An antibody Fv against a phage protein

An arginine projected from a helix of the target, a phage protein, and met the starting antibody twice, through a salt bridge and a backbone hydrogen bond. The rest of the site included a tryptophan, several isoleucines, a charged loop and an acidic stretch near the C-terminus. The structures and binding effects described here may be plausible, but all were computed and none was measured.

The target sequence: MIKLEIFNKKEKKKELYEREDTSVIELEEYWKLQEKIREYINTSDDPKKTTILEMQLKFIVKLFDDENITIDFLKKNIPSKKLNDTLVSVFREISPEEYEDEDSGDEEAK

The starting heavy and light variable domains: VH: QVQLVQSGAEVKKPGASVKVSCKASGYTFTRSEMHWVRQAPGQGLEWMGYINPKSGDTKYNEKFKGKATMTSDTSASTAYMELSSLRSDDTAVYYCARMAINNYGGLTYWGQGTTVTVSS VL: DIVMTQSPSTLSASVGDRVTITCKASQSVGYLWAWYQQKPGKAPKLLISDMSNLQSGVPSRFSGSGSGTEFTLTISSLQPDDFATYFCQQNVFGTWTFGQGTKLEIK

Backbone model:
Amino acid sequence: MIKLEIFNKKEKKKELYEREDTSVIELEEYWKLQEKIREYINTSDDPKKTTILEMQLKFIVKLFDDENITIDFLKKNIPSKKLNDTLVSVFREISPEEYEDEDSGDEEAK
Amino acid sequence: QVQLVQSGAEVKKPGASVKVSCKASGYTFTRSEMHWVRQAPGQGLEWMGYINPKSGDTKYNEKFKGKATMTSDTSASTAYMELSSLRSDDTAVYYCARMAINNYGGLTYWGQGTTVTVSS
Amino acid sequence: DIVMTQSPSTLSASVGDRVTITCKASQSVGYLWAWYQQKPGKAPKLLISDMSNLQSGVPSRFSGSGSGTEFTLTISSLQPDDFATYFCQQNVFGTWTFGQGTKLEIK
Repeated sequence: MIKLEIFNKKEKKKELYEREDTSVIELEEYWKLQEKIREYINTSDDPKKTTILEMQLKFIVKLFDDENITIDFLKKNIPSKKLNDTLVSVFREISPEEYEDEDSGDEEAK
Repeated sequence: QVQLVQSGAEVKKPGASVKVSCKASGYTFTRSEMHWVRQAPGQGLEWMGYINPKSGDTKYNEKFKGKATMTSDTSASTAYMELSSLRSDDTAVYYCARMAINNYGGLTYWGQGTTVTVSS
Repeated sequence: DIVMTQSPSTLSASVGDRVTITCKASQSVGYLWAWYQQKPGKAPKLLISDMSNLQSGVPSRFSGSGSGTEFTLTISSLQPDDFATYFCQQNVFGTWTFGQGTKLEIK
């Protein structure tokens, strides 16, 4: 189960969006996303964090396929301090082998 | 669980060549570039280059062009780095390493290192 | 190519100290920088990379900040396990360079 938690500023409440695990074709789209990001980094003289974020958000919008989930909605309703956690929560479920760390640092997690 | 397991230590004479292997497991080998990093005794880290196992494309640090040759065998999920015309200053530990597929800033997974000693 | 210069080269500190290691790049690296810890006989361990994300299993006392040409690694309260050599790194244009290293020693 892939989960996307946001804070809806208009409704002033947390919302949780869920979907089933990825299909093989969706996993392939995830790999293509990562290839495009690496290519961007490898070929740009001044790669921008905002460009990478835009690519990641476009993928998430397509993945959830929900008319309420747009790039603008995500940018407005994901708290900035929660951005990385939100992205990781989605991507970990797609490709868990890339997140499999034995010592999670749970004693000193911040 | 991603693992990178490198071939064992090598002792070579000047003028010889050596081929270090890095066997990957726990991920799809063709989906991530394999990097090579060296560390001479008591020295810092030097990036040598990478190979894209899917395309076979390589990028070398200019310092190592003509010294290092990076290849891969996708059927064996193994990357190789060959050093030619060895000199005593090629004595170092050689690491293979890769980025996590979702991490663009650094090398998350490292092999255990292969010590190459070149002595006259 | 981008040259990475770390300061200081050697740092003596005591358990509990707050320490900061600085890396200066010869040109902008944006947010494409990383910090590694290395102990003798071991491969480097990635601490912080990619938009200042802590790696899984890295204690929260480690933090990174900065962008462009200057960025830092901070250890808020030094522990015995933190005495090691630290390297900065950049990968703009798919060309990777490391700083020369900072050896953090017990005072």

Numbering is sequential along each chain and follows no antibody scheme. Binder residues are labelled heavy or light, and all others belong to the target.

That arginine was Arg38, and its salt bridge came from heavy Glu33. In CDR-H3, heavy Tyr104 lay against the target's Gln34, Ile37, Ile41 and Ile52, while heavy Arg98 paired with Glu98. The light chain met the target loop carrying Asp45, Pro47 and Lys49. Each trial altered the best design so far, which we will call the parent sequence.

Trial 1 combined heavy G26Y with light F93W. Following these substitutions, the complex showed unchanged predicted binding. Heavy position 26 only grazed Glu97, whether as glycine or tyrosine. In CDR-L3, the phenylalanine had rested on Asp45, and the larger tryptophan also covered Thr43 and Ser44. The extra coverage brought no evident advantage, and the parent sequence stayed.

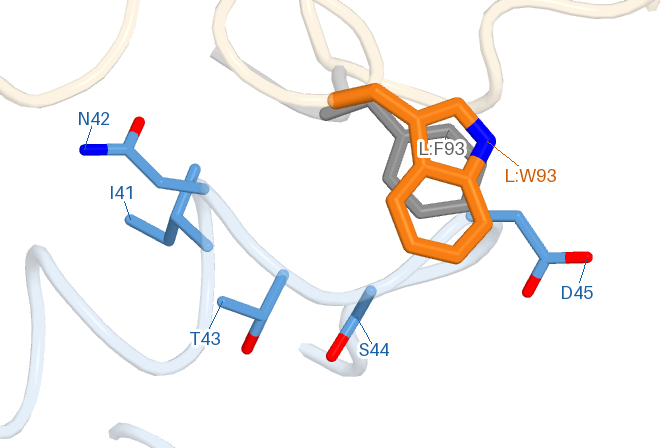
Light F93W is shown beside target Ile41 through Asp45, with the old side chain gray, the new one orange and target residues blue. Throughout, dashed lines are the polar contacts of just the one model drawn; the text follows the consensus of the predictions, so the two can differ.

Carrying heavy R31K and heavy N102H, the binder in trial 2 was predicted to be no different from the parent sequence. In CDR-H1, lysine lay against Trp31 as arginine had, although the backbone hydrogen bond to Arg38 disappeared. Histidine reproduced the asparagine's packing and hydrogen bond with Tyr99. Similar chemistry apparently did similar work, and neither substitution was kept.

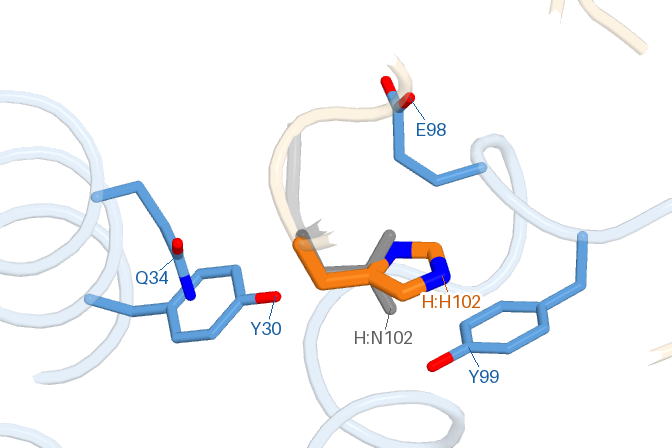
Heavy N102H is shown with target Tyr30, Gln34, Glu98 and Tyr99.

In trial 3, heavy Y50L and heavy Y109H left the modelled binding about as tight as before. Leucine gave up a faint CDR-H2 contact with Asn42, and histidine hydrogen-bonded to Glu100 where tyrosine had reached the backbone of Glu98. The binder shifted, losing its salt bridges to Arg38 and Glu35 while CDR-H3 made new contacts with Arg38. Those gains and losses may have cancelled, and the parent sequence remained.

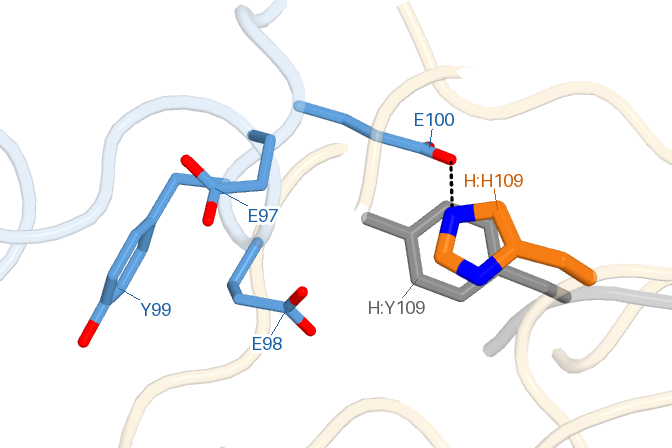
Heavy Y109H is shown with target Glu97 through Glu100.

Trial 4 introduced heavy R31D and heavy E33D, after which the complex showed impaired predicted binding. The original pair had held Trp31 and Arg38, but the variant could not be placed reliably, so its contacts were unknown. The shorter acid might have fallen short of Arg38, or the added negative charge might have been unwelcome near Glu35. Both substitutions were dropped.

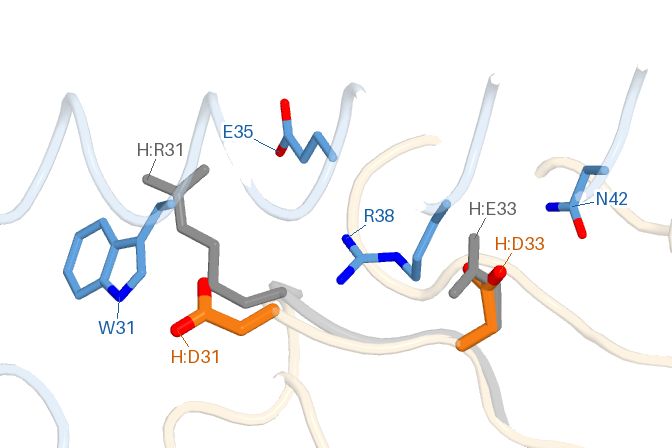
Heavy R31D and E33D are shown with target Trp31, Glu35, Arg38 and Asn42.

With heavy Y104W and light S56K, trial 5 gave a binder expected to be weaker than the parent sequence. The tyrosine had combined packing on the isoleucines with a hydrogen bond to Gln34, whereas the serine had only brushed the target's Ser104. No dependable arrangement emerged for this variant, and it was set aside. A poor fit for the bulkier ring was plausible, though the lysine could also have contributed.

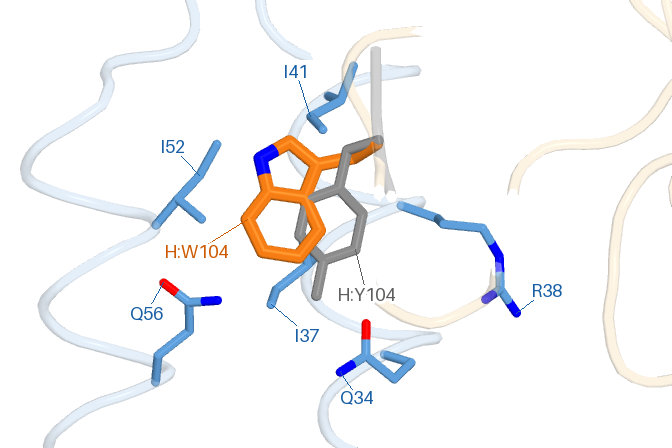
Heavy Y104W is shown with target Gln34, Ile37, Ile41 and Ile52.

In trial 6, light F93K left the binder holding the target more tightly in the prediction. Phenylalanine had simply leaned on Asp45, while lysine lay along Ser44 and Asp45 and formed a salt bridge with the aspartate. A polar partner probably suited that carboxylate better than an aromatic ring did. Although heavy Tyr104 lost its contact with Ile52, this variant became the parent sequence.

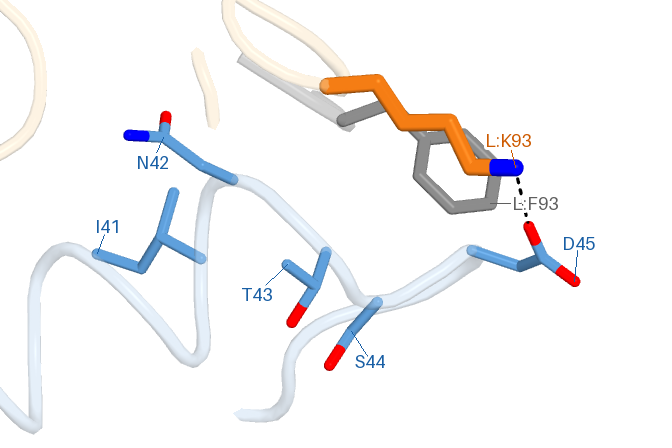
Light F93K is shown with target Ile41 through Asp45.

Following heavy Y27K and heavy Y104D in trial 7, predicted binding was severely impaired. Heavy Tyr27 had scarcely reached Glu98, but heavy Tyr104 had been seated against Gln34, Ile37 and Ile41. Putting a short, charged side chain beside those isoleucines was the likelier cause. With two substitutions and no trustworthy model of the complex, that remained an inference, and the pair was discarded.

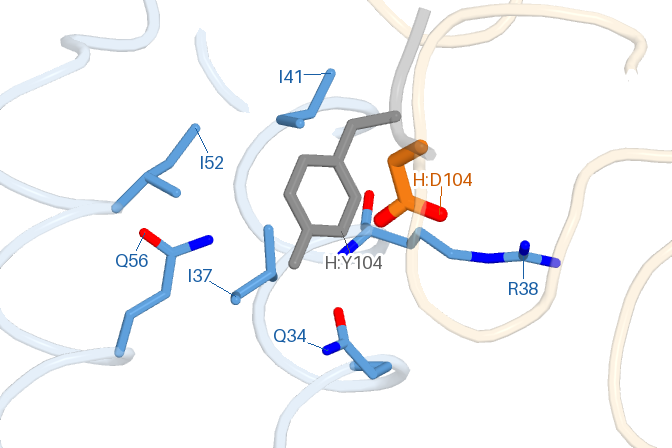
Heavy Y104D is laid onto the earlier design's pose, with target Gln34, Ile37, Ile41 and Gln56.

Carrying light L32T and light S52D, the trial 8 binder was computed to be weaker than the parent sequence. Leucine had packed against Ile41 and Pro47, which the smaller, more polar threonine hardly reached. Light position 52 made no lasting contact in either form. The binder also moved, gaining some contacts but breaking a salt bridge between light Asp50 and Lys49. Lost hydrophobic packing may have explained the decline, and neither substitution went forward.

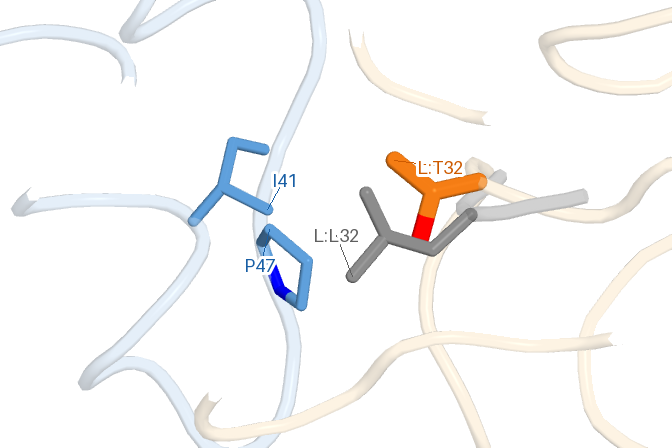
Light L32T is shown with target Ile41 and Pro47.

In trial 9, heavy I101L and heavy N102F left predicted affinity about where it was. Leucine preserved the isoleucine's contacts with Gln34 and Glu98, including a backbone hydrogen bond, but lost Trp31. Phenylalanine settled against Glu98 and Tyr99, which the asparagine only skimmed in this parent sequence. The loop seemed to accommodate the pair without benefit, and it was not retained.

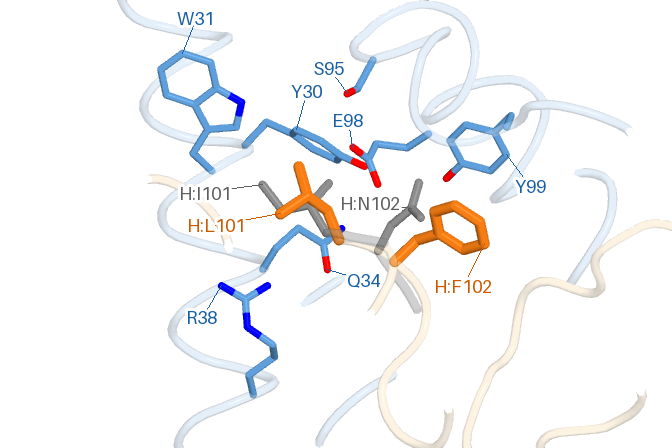
Heavy I101L and N102F are shown with target Trp31, Gln34, Glu98 and Tyr99.

Trial 10 made heavy Y109H alone, and the complex showed unchanged computed binding. Tyrosine had rested on Glu98 and hydrogen-bonded to the backbone of Glu97 and Glu98, while histidine made no stable contact. Either those bonds were worth little, or new packing between heavy Met99 and Arg38 compensated. The tyrosine stayed.

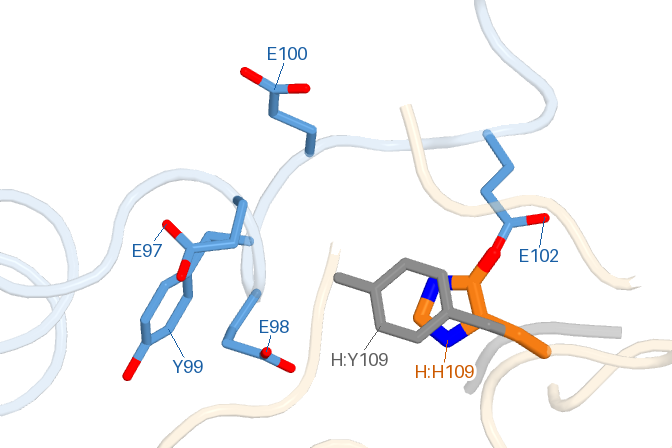
Heavy Y109H is shown with target Glu97 through Glu100 and Glu102.

With heavy R31L and light K93N, the binder in trial 11 was expected to match the parent sequence. Leucine kept the contact with Trp31 and exchanged the arginine's salt bridge to Glu35 for a backbone hydrogen bond to Arg38. Asparagine replaced the lysine's salt bridge with hydrogen bonds to Asp45 and the Ser44 backbone. Neutral hydrogen bonding could apparently stand in for charge here, but the parent sequence was kept.

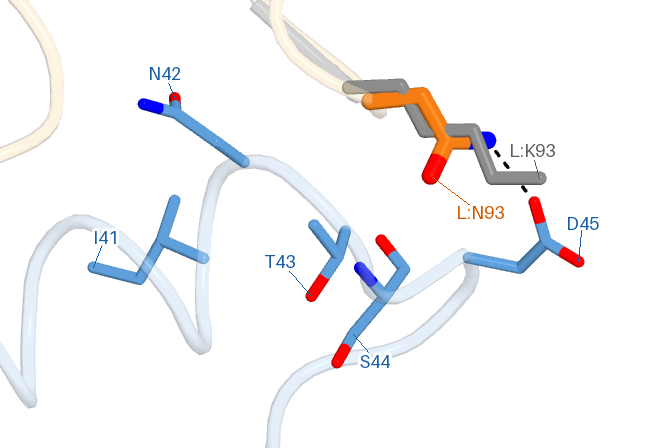
Light K93N is shown with target Ile41 through Asp45.

In trial 12, heavy Y109K and light K93E loosened the modelled binding. The new lysine lost the tyrosine's hold on Glu97 and Glu98 and only glanced off Asp101. The glutamate put a negative charge beside Asp45, where there had been a salt bridge. Since losing the tyrosine's contacts had been tolerated in trial 10, repulsion seemed the more likely cause, although it was not tested alone. The pair was rejected.

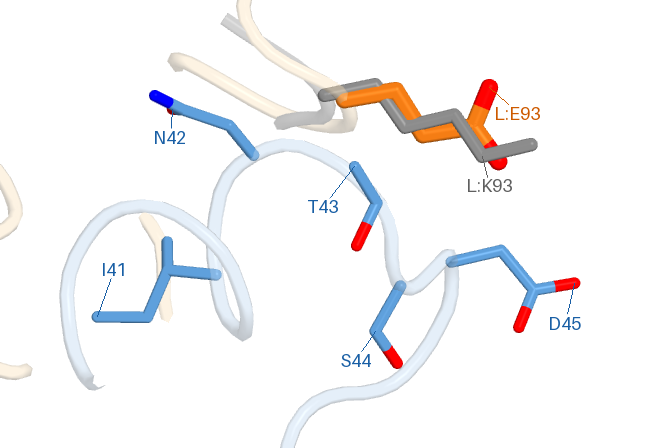
Light K93E is shown with target Ile41 through Asp45.

Following heavy M99P and heavy N102G in trial 13, the complex showed improved predicted binding. Methionine had made no consistent contact, whereas proline packed against Arg38. Glycine, like the asparagine before it, had little contact with the target. Meanwhile, heavy Glu33 traded its salt bridge for packing on Arg38 and a hydrogen bond to Asn42, and heavy Ile101 reached Tyr30. Proline restricts a backbone and glycine permits unusual turns, so together they may have helped CDR-H3 fit the helix. Both entered the parent sequence, with their separate contributions unknown.

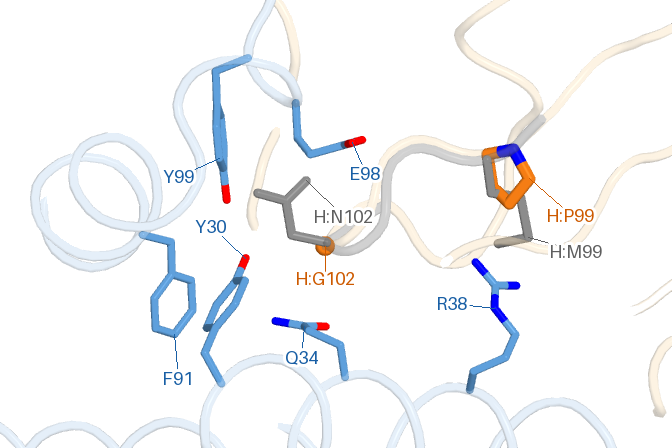
Heavy M99P and N102G are shown with target Tyr30, Gln34, Arg38 and Tyr99.

Carrying heavy R31V and light Y31F, the trial 14 binder was predicted to be stronger than the parent sequence. Valine gave up the salt bridge to Glu35 but stayed against the target's Trp31, where heavy Thr28 joined it. In CDR-L1, tyrosine had packed against Lys49, and phenylalanine also reached Lys48 and Ile52. Nonpolar side chains plausibly suited both the tryptophan ring and the hydrocarbon stems of the lysines. The substitutions were carried forward together.

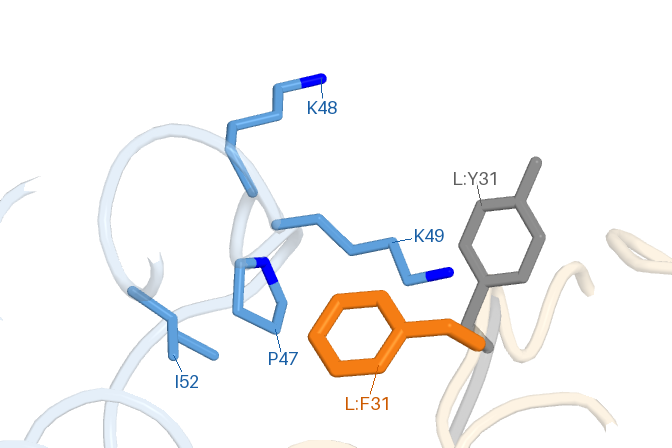
Light Y31F is shown with target Pro47, Lys48, Lys49 and Ile52.

In trial 15, heavy V31W and heavy I101V left the binder with lower predicted affinity. The new tryptophan touched the target's Leu27 as well as Trp31. The new valine retained the isoleucine's partners, Tyr30, Gln34 and Glu98, and added Trp31. These contacts did not explain the decline, and the parent sequence stood.

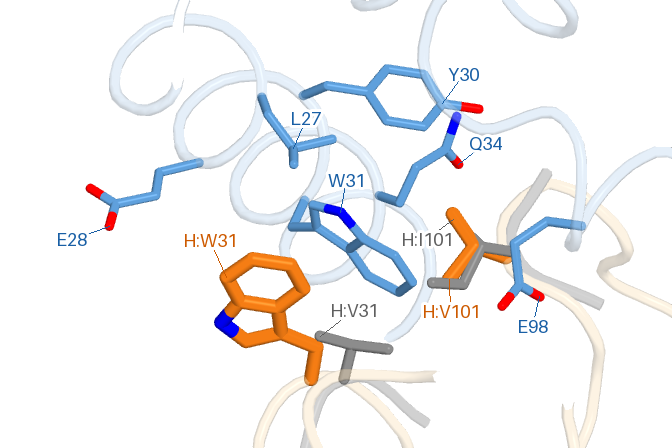
Heavy V31W and I101V are shown with target Leu27, Tyr30, Trp31, Gln34 and Glu98.

Trial 16 paired heavy I101L with light N91G, and computed binding was unchanged. Leucine met the same target residues as isoleucine, while glycine removed a side chain that had only grazed Arg38 and Ile41. Heavy Gly102 gained a backbone hydrogen bond to Gln34 as heavy Pro99 lost its packing on Arg38, perhaps an even exchange. Neither substitution was adopted.

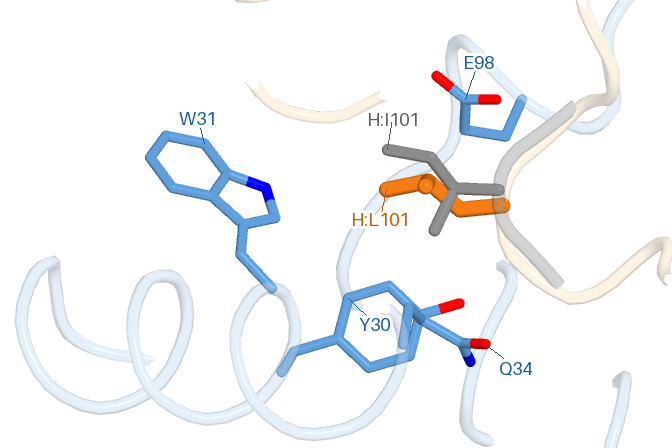
Heavy I101L is shown with target Tyr30, Trp31, Gln34 and Glu98.

Carrying light K93N alone, the trial 17 binder was predicted to bind much like the parent sequence. The salt bridge to Asp45 became a hydrogen bond, and the asparagine's backbone bonded to the backbones of Ile41 and Ser44. This supported the inference that the position benefited from a polar partner for Asp45, whether positive or neutral. The lysine stayed.

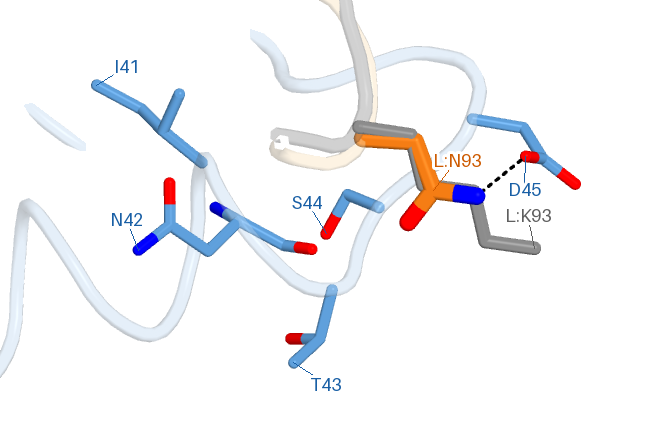
Light K93N is shown beside target Ile41, Ser44 and Asp45.

The best design overall came from trial 14, and its predicted binding was far better than that of the start. It carried heavy R31V, M99P and N102G, together with light Y31F and F93K.

Its sequence: VH: QVQLVQSGAEVKKPGASVKVSCKASGYTFTVSEMHWVRQAPGQGLEWMGYINPKSGDTKYNEKFKGKATMTSDTSASTAYMELSSLRSDDTAVYYCARPAIGNYGGLTYWGQGTTVTVSS VL: DIVMTQSPSTLSASVGDRVTITCKASQSVGFLWAWYQQKPGKAPKLLISDMSNLQSGVPSRFSGSGSGTEFTLTISSLQPDDFATYFCQQNVKGTWTFGQGTKLEIK

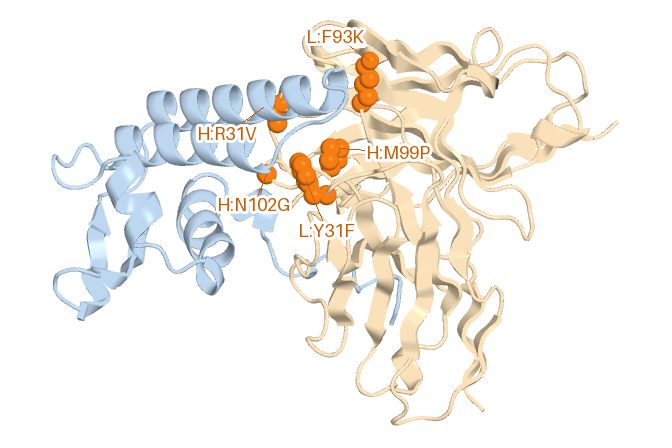
The whole final complex is shown with the target pale blue, the binder pale orange and the side chains that differ from the start as orange spheres.

So what did this target want from a binder? At the centre, the predictions favored keeping heavy Tyr104, whose ring lay against Ile37 and Ile41 and which hydrogen-bonded to Gln34 and Gln56 in the final model. Light Leu32 also covered Ile41. Around Arg38 they favored heavy Glu33 and the combination of heavy Pro99 and Gly102, with isoleucine or leucine at heavy position 101. The salt bridges from heavy Lys54 to Glu35 and heavy Arg98 to Glu98 were present in the final model, but neither residue was varied.

Toward the edges, the predictions favored the pairing of heavy Val31 against the target's tryptophan with light Phe31 against its lysines, and they favored lysine or asparagine at light position 93, facing Asp45. They argued against acids at heavy positions 31 and 104 or light position 93, a shorter acid at heavy position 33, tryptophan at heavy positions 31 and 104, and a small polar residue at light position 32. Each of those cautions came from a paired substitution, so the blame was uncertain. The clearest single lesson was to give Asp45 a side chain that could form a salt bridge or donate a hydrogen bond.